Student: The target is the HipA N-terminal subdomain 1 domain-containing protein from Vibrio, and the binder is a nanobody. Both are numbered sequentially along the chains shown.

Target sequence: MSKLQQLDVFIGTNTKLGRLILPIGTETEFSFIYEDEWKHTGFPISPHIPFDDQASPRSIENYLRKLLPEGEAFEEMIQNTTISKNNTFGLIRKLGAETSGELSCKGKR

Starting nanobody: QVQLQESGGGLVQPGGSLRLSCAASGSTFGIFIMGWYRQDPGKGRELVALIFEDGNTKYAGSVKGRFTISRDNAKNTVYLEMSSLKPEDTAVYYCNAQRIGFRGGAGEFWGQGTQVTVSS

Backbone model:
């Protein structure tokens, strides 16, 4: 019933700041929820995603798309994948799993 | 995989000004949240200023109105312009780069620090 895709969001080496949430069956209905501790000790990751946890799906998606590589780097990222270039959540999940210099630590399937 | 090098520190009189620079090398600079922190001996590092990839900024209350952080993504460089300096601003100033990560890919890098001394 309440099926969700979720990614934990970190800053620095080990600080969880929040969660990115996308309901199953949608591609654009993003939510971003900050960790309560981060609201007390940290800062919003963008002025368009404030600590009130009410950022619009579009504001969240715009932020996420700014994190993706551009141009040839983006084309290389998607070259041998089945992920649509319009699937922002899937691309962000792939980017998080395949960090430069950290790919071997995640392993593979 | 980012190396950060600060410069611009020194000795200055109260009321004076300094400009710190932080040159970054290595990975892509533009996706990092850049910042300046400072530290007295035996204490933890405290946040001074942050600048986000889109140019938005955040300052500690103790430096608002006196310090300005800026970034030049073309030069991979972050600046801290400090004015109306007080003895309380005396510290080692560190450049910091932080990357947001999803499942992984978060990172944090520090420079070696530059000393700022405000003394009459």
């Amino acid at each position: 019933m309440s099926k969700l895709q979720q990614l934990d969001v970190f800053i620095g080496t080990n600080t969880k700041l929040g969660r990115l949430i996308l309901p199953i069956g949608t591609e654009t209905e993003f939510s971003f929820i900050y960790e309560d501790e981060w609201k007390h000790t940290g800062f919003p990751i963008s002025p368009h995603i404030p600590f009130d946890d009410q950022a619009s799906p579009r504001s969240i998606e715009n932020y996420l798309r700014k994190l993706l590589p551009e141009g040839e780097a983006f084309e290389e990222m998607i070259q041998n994948t089945t992920i649509s270039k319009n699937n922002t959540f899937g691309l962000i999940r792939k980017l998080g799993a395949e960090t430069s210099g950290e790919l071997s630590c995640k392993g593979k399937r | 995989q980012v190396q950060l090098q600060e410069s611009g520190g020194g000795l200055v009189q109260p009321g004076g000004s300094l400009r710190l620079s932080c040159a970054a090398s290595g990975s892509t600079f533009g996706i990092f949240i850049m910042g300046w922190y400072r530290q007295d001996p035996g204490k933890g590092r405290e946040l001074v200023a942050l600048i986000f990839e889109d140019g938005n900024t955040k300052y500690a209350g103790s430096v608002k109105g006196r310090f300005t952080i800026s970034r030049d993504n073309a030069k991979n460089t972050v600046y801290l312009e400090m004015s109306s300096l007080k003895p309380e601003d005396t510290a080692v100033y560190y450049c910091n780069a932080q990357r947001i990560g999803f499942r992984g890919g978060a990172g944090e890098f520090w420079g070696q620090g530059t000393q700022v001394t405000v003394s009459s």

Tutor: The structures and the binding effects are all computed, judged from modelled interfaces, and none is measured.

Student: Round one puts leucine in place of Gly105, in CDR3. Can you tell me whether that improves or worsens binding to the target?

Tutor: It is predicted to worsen it, so the starting design stays the running best. Gly105 only grazes the target's Gly96 and Thr99, and with leucine the model no longer places this part of the loop with confidence. Perhaps the bulky side chain doesn't fit where glycine had none.

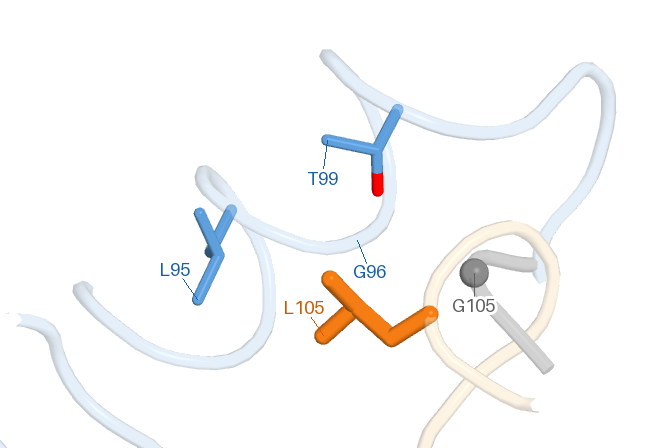
Leucine in place of Gly105, near the target's Leu95, Gly96 and Thr99, with the old side chain in gray, the new one in orange and the target's residues in blue. Throughout, dashed lines are the polar contacts of just the one model drawn; some don't hold up in repeat predictions, and the text doesn't count them.

Student: Next is tyrosine in place of Ile100, also in CDR3. Would you label it gain, loss or neutral with respect to binding?

Tutor: Loss, by the prediction, and the mutation is dropped. Ile100 rests against the target's Ile11, one greasy side chain on another. Tyrosine has no reliable placement there. It is larger and carries a polar hydroxyl, either of which may suit this spot poorly.

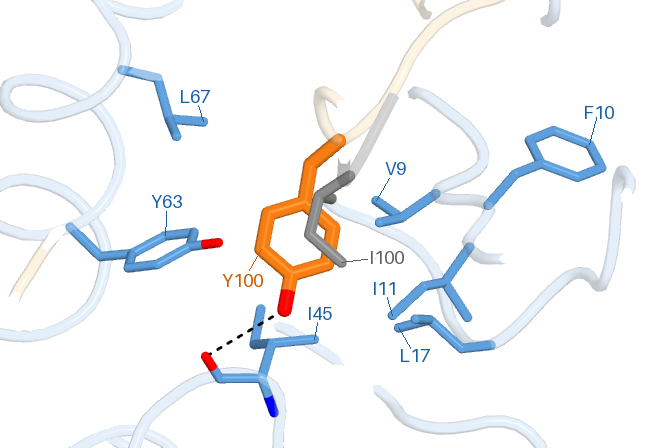
Tyrosine in place of Ile100, with the target's Val9, Phe10, Ile11, Leu17, Ile45, Tyr63 and Leu67.

Student: Round three puts arginine in place of Gly104 in CDR3. Which better describes it: a stronger binder than the running best, or a weaker one?

Tutor: A stronger binder, by a large predicted margin, and it becomes the running best. Gly104 made only slight contact with the target's Gly96 and Thr99. Arg104 lies against Phe10 and Asn14 and hydrogen-bonds to Asn14, including its backbone. Nearby, Arg103 gives up a backbone hydrogen bond with Asp8, while Gly105 and Ala106 gain backbone bonds with Thr13 and Gly12. The likely reason is that a long, charged side chain finds partners that glycine cannot.

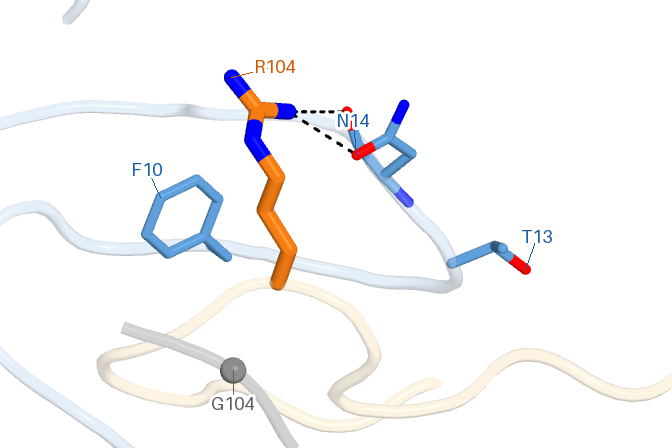
Arginine in place of Gly104, with the target's Phe10, Thr13 and Asn14, and the old binder laid onto the new pose.

Student: Now two mutations together: arginine in place of Ile100 and leucine in place of Phe102. Do they improve or worsen binding?

Tutor: They worsen it, and the predicted drop is large, so neither is kept. Ile100 was packed on the target's Ile11 and Ile45, and Phe102 on Leu7, Val9, Leu64, Leu67 and Ile92. Neither replacement is placed with confidence. A charge among greasy residues and the loss of an aromatic ring could both hurt, but this round can't separate them.

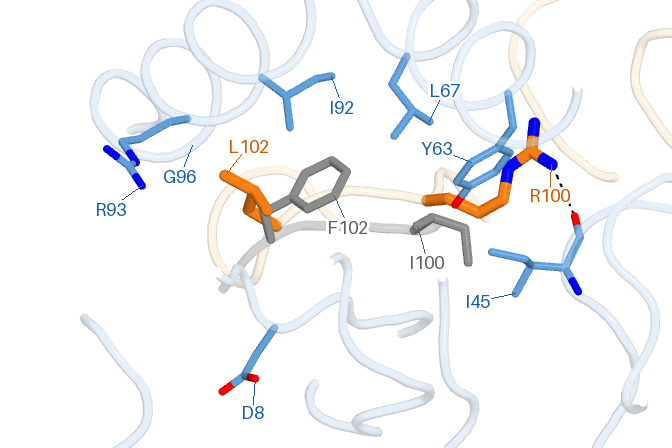
Arginine in place of Ile100 and leucine in place of Phe102, with the target's Asp8, Ile45, Tyr63, Leu67, Ile92, Arg93 and Gly96.

Student: What about tyrosine in place of Arg99, at the start of that same stretch of CDR3? Gain, loss or neutral?

Tutor: Loss, as predicted, and Arg99 stays. The contacts don't explain it. Residue 99 keeps its backbone hydrogen bond with the target's Gly12 either way, and Arg103 even picks up contact with Thr99.

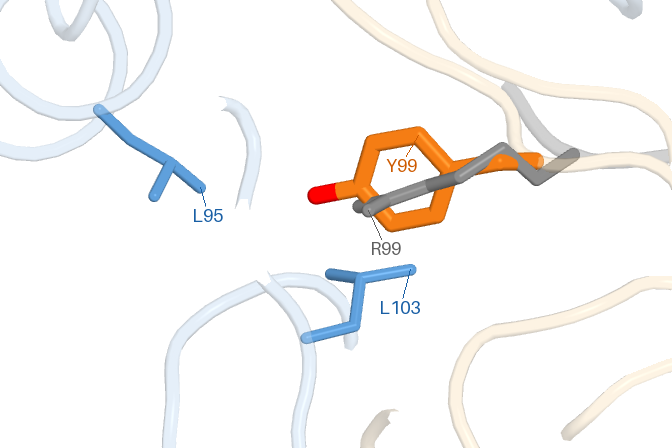
Tyrosine in place of Arg99, with the target's Leu95 and Leu103.

Student: Round six puts aspartate in place of Gly101, mid-CDR3. Is that a stronger binder than the running best, or a weaker one?

Tutor: A weaker one, by a wide margin in the predictions, and it is set aside. The backbone hydrogen bond between residue 101 and the target's Phe10 survives. Around it, though, Ile100 loses Ile11 and Gly107 loses its backbone bond with Gly12, while Phe52 gains Ser46 and Pro47. The added negative charge may be what this spot resists.

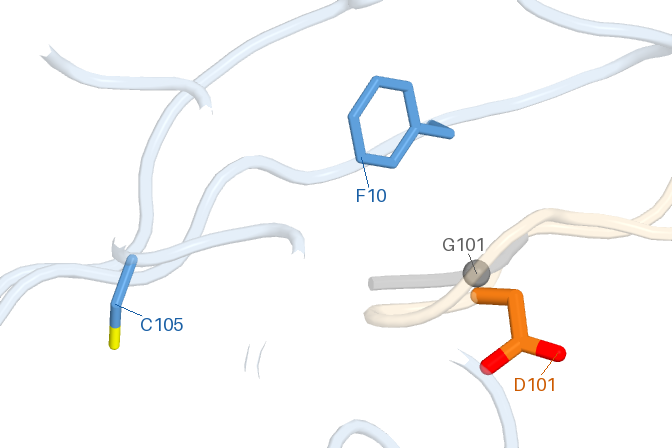
Aspartate in place of Gly101, with the target's Phe10 and Cys105.

Student: Then another pair: arginine in place of Phe29 in CDR1, and valine in place of Ile100 in CDR3. Can you tell me which way binding goes?

Tutor: It improves, according to the prediction, and both mutations carry forward. Phe29 had no steady contact, whereas Arg29 hydrogen-bonds to the backbone of the target's Leu67 and packs on Pro69. Val100 touches its greasy surroundings more lightly than Ile100 did. The pose also shifts: Phe32 now meets Ile11, Trp38 and Ile45, while Asp54 loses a salt bridge with Lys66. Arg29's new polar contact probably helps, but the pair was never split.

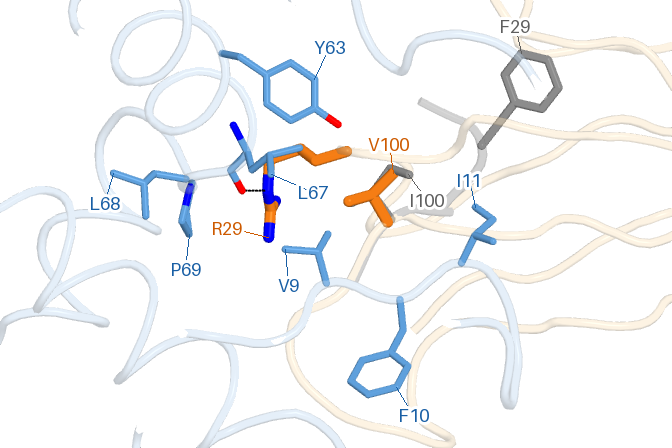
Arginine in place of Phe29 and valine in place of Ile100, with the target's Val9, Phe10, Ile11, Tyr63, Leu67, Leu68 and Pro69.

Student: Right beside Arg29, lysine goes in place of Gly30. How would you label that one?

Tutor: Loss, in the prediction, so Gly30 remains. Gly30 barely met the target's Leu67. Lys30 packs on it and hydrogen-bonds to its backbone, yet Arg29 loses Pro69. Two neighbouring positive charges may get in each other's way, so a new contact isn't automatically a net benefit.

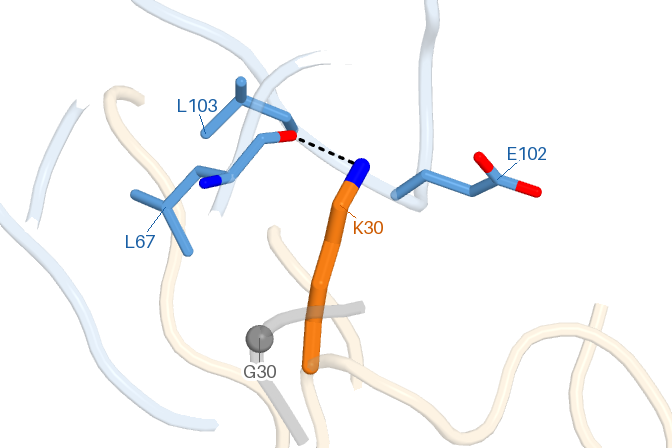
Lysine in place of Gly30, with the target's Leu67, Glu102 and Leu103.

Student: Round nine pairs glutamate in place of Asn56, in CDR2, with glutamine in place of Gly107, in CDR3. Stronger or weaker than the running best?

Tutor: Much weaker, by the prediction, and neither is kept. Residue 56 moves from the target's Phe43 to Pro47, while residue 107 has only slight contact with Gly12 before and after. The pose shifts, costing Arg29 its contact with Pro69 and Phe32 its contacts with Ile11 and Trp38. The contacts don't show which mutation is responsible.

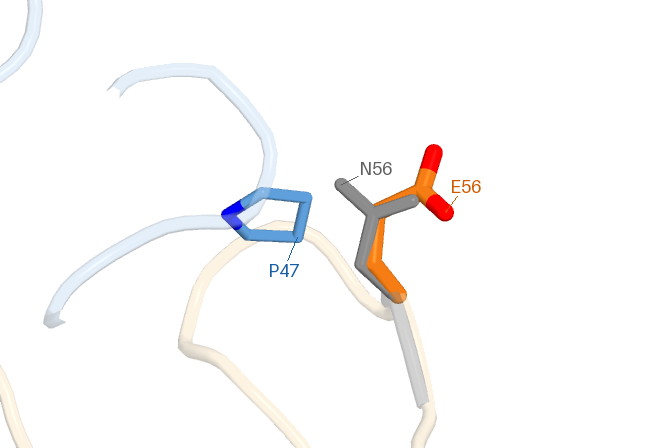
Glutamate in place of Asn56, with the target's Pro47, and the old binder laid onto the new pose.

Student: Can you tell me whether serine in place of Glu108, at the end of CDR3, improves or worsens binding?

Tutor: It worsens it, with a large predicted loss, and Glu108 is retained. Glu108 packs on the target's Gly12 and hydrogen-bonds to Thr13. Ser108 keeps only Gly12, presumably because it is too short to reach Thr13. The pose also shifts, and Phe102 loses Leu64.

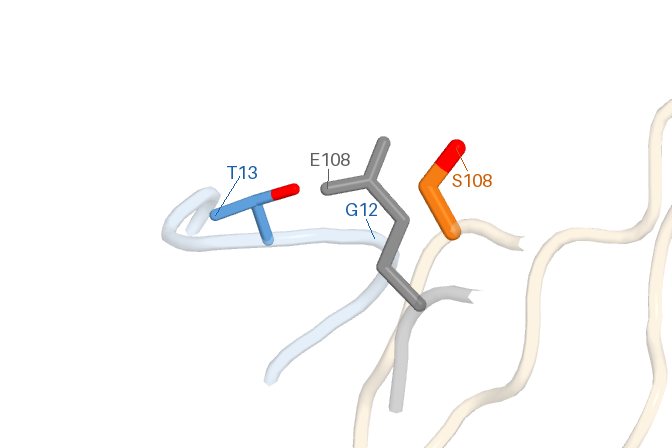
Serine in place of Glu108, with the target's Gly12 and Thr13.

Student: Two CDR3 arginines change next: glutamate in place of Arg99 and phenylalanine in place of Arg104. Gain, loss or neutral?

Tutor: Loss, and a large one as predicted, so both arginines stay. Arg99 had its backbone bond with the target's Gly12, and Arg104 had Phe10 and Asn14. Neither new residue is confidently placed. Losing two positive charges and adding a negative one may be the trouble, though the blame can't be divided.

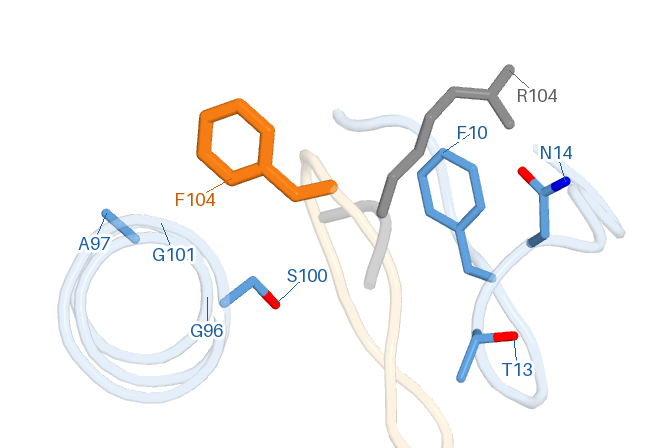
Phenylalanine in place of Arg104, with the target's Phe10, Thr13, Asn14, Gly96, Ala97, Ser100 and Gly101.

Student: Round twelve puts serine in place of Arg29 and glycine in place of Arg104. Which describes it better, a stronger binder or a weaker one?

Tutor: A weaker one, by a large predicted margin, and the running best is unchanged. Ser29 only brushes the target's Lys66, losing Leu67 and Pro69. Gly104 gives up Phe10 and Asn14 for a backbone hydrogen bond to Thr99. Both positions lose long, charged side chains. Round three supports the importance of 104, while the share due to 29 stays open.

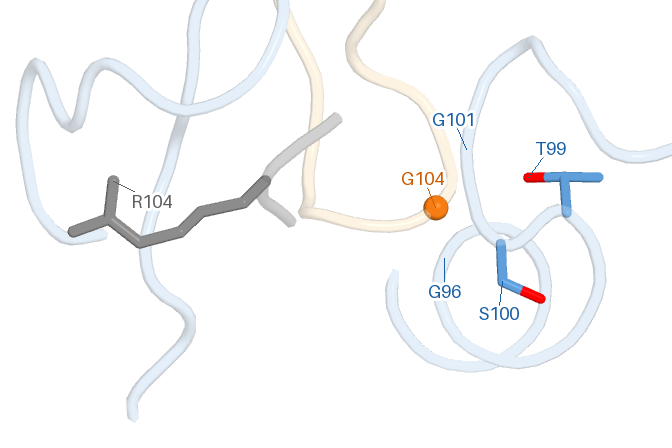
Glycine in place of Arg104, with the target's Gly96, Thr99, Ser100 and Gly101, and the old binder laid onto the new pose.

Student: In CDR2, serine goes in place of Phe52. Does that improve or worsen binding?

Tutor: It improves it, by the prediction, and serine joins the running best. Phe52 packed on the target's Trp38 and Phe43, and Ser52 keeps only Phe43. In exchange, Ile33 gains both of those residues and Leu50 gains Phe43, though Phe32 loses Trp38. The smaller side chain may leave room for its neighbours.

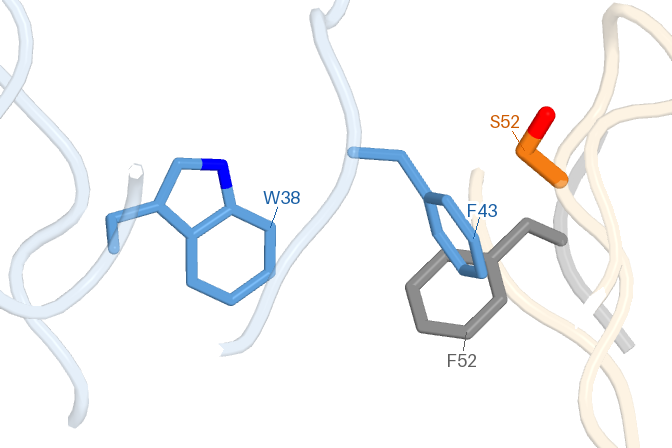
Serine in place of Phe52, with the target's Trp38 and Phe43.

Student: Back to position 101, this time with arginine in place of Gly101. What label does it get?

Tutor: Neutral: the prediction is about level, so glycine stays. The backbone bond with the target's Phe10 holds, and Arg101 adds a hydrogen bond to the backbone of Ser100. Against that, Val100 loses Ile11 and Ala106 loses its backbone bond with Gly12. These changes may simply offset one another.

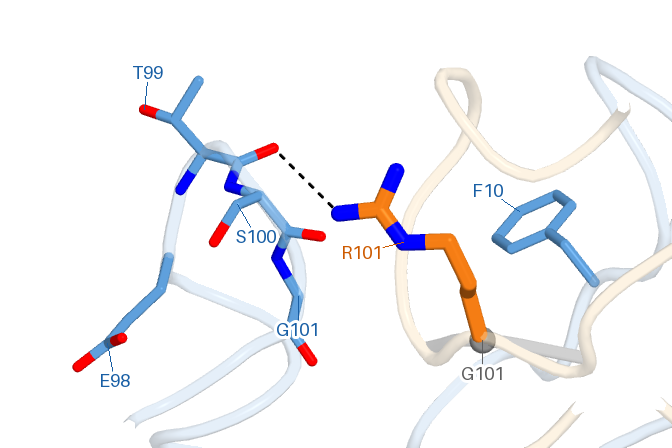
Arginine in place of Gly101, with the target's Phe10, Glu98, Thr99, Ser100 and Gly101.

Student: Next, valine in place of Ser52 together with glycine in place of Val100. Stronger than the running best, or weaker?

Tutor: Weaker, as predicted, and both are dropped. Val52 still packs on the target's Phe43. Gly100 loses Ile11, forming backbone hydrogen bonds with Glu102 and Leu103 instead. Arg29 leaves Leu67 and Pro69 for a salt bridge with Glu102, and Glu53 loses its salt bridge with Lys66. Missing greasy bulk at 100 is a plausible cause, but the pair isn't separated.

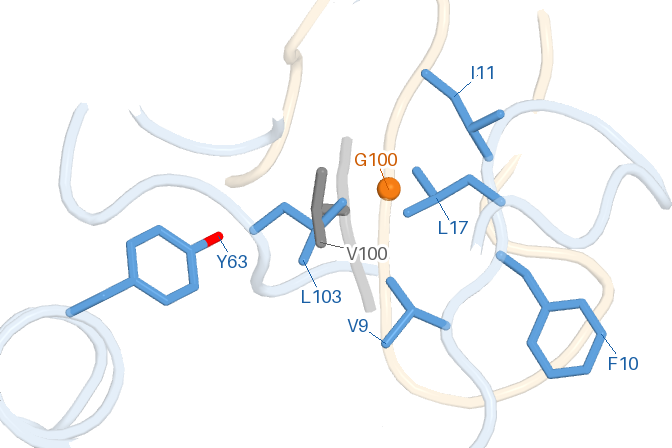
Glycine in place of Val100, with the target's Val9, Phe10, Ile11, Leu17, Tyr63 and Leu103.

Student: And lysine in place of Arg104: does it improve binding or worsen it?

Tutor: Neither; it is predicted to be neutral, and arginine stays. Lys104 still packs on the target's Phe10 but loses Asn14. Since binding is expected to hold anyway, a long, positive side chain may matter more here than the exact bond to Asn14.

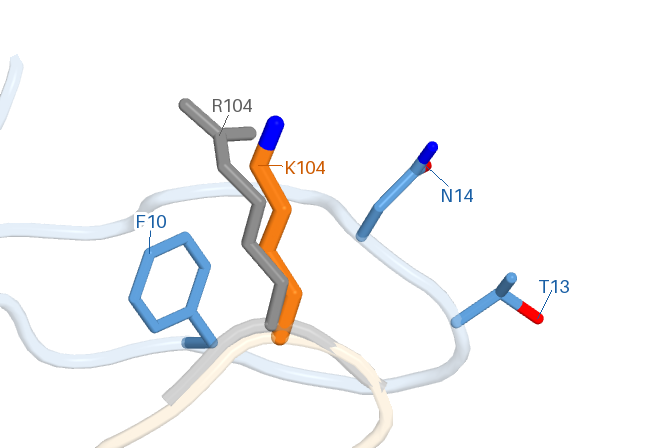
Lysine in place of Arg104, with the target's Phe10, Thr13 and Asn14.

Student: So which design finishes as the overall best?

Tutor: The one from round thirteen, carrying Arg29, Ser52, Val100 and Arg104. It is predicted to bind far better than the starting design.

Final nanobody: QVQLQESGGGLVQPGGSLRLSCAASGSTRGIFIMGWYRQDPGKGRELVALISEDGNTKYAGSVKGRFTISRDNAKNTVYLEMSSLKPEDTAVYYCNAQRVGFRRGAGEFWGQGTQVTVSS

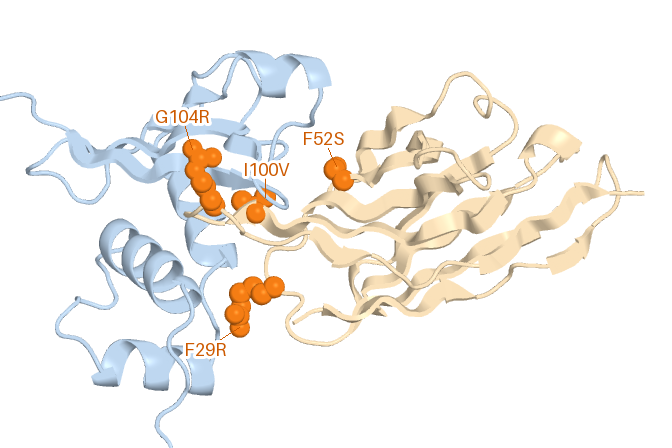
The whole final complex, with the target in pale blue, the binder in pale orange and the side chains that differ from the start as orange spheres.

Student: What does this target want from a binder, then?

Tutor: The predictions favor a CDR3 that runs along the target's Phe10 to Thr13, held by backbone hydrogen bonds from residues 99, 101, 105, 106 and 107. Position 104 wants a long, positive side chain, arginine or lysine, near Phe10. Position 108 wants glutamate, which reaches Thr13. Position 100 suits a modest greasy side chain against Ile11. Tyrosine alone is worse there, while valine, arginine and glycine were tried only in pairs. Phe102 fills a greasy patch of Val9, Leu64, Leu67 and Ile92 and looks worth keeping, though it too changed only in a pair.

Around the target's Phe43, the predictions favor a small serine at 52, with Ile33 and Leu50 packing alongside. Arg29 probably helps by reaching Leu67 and Pro69, but it never changed alone.

As for what to avoid, the predictions disfavor leucine at 105, lysine at 30, aspartate at 101 and tyrosine at 99, the last for no visible reason. Arginine at 101 is tolerated without being a gain. Changing 56 and 107 together is costly, and which one matters remains unknown.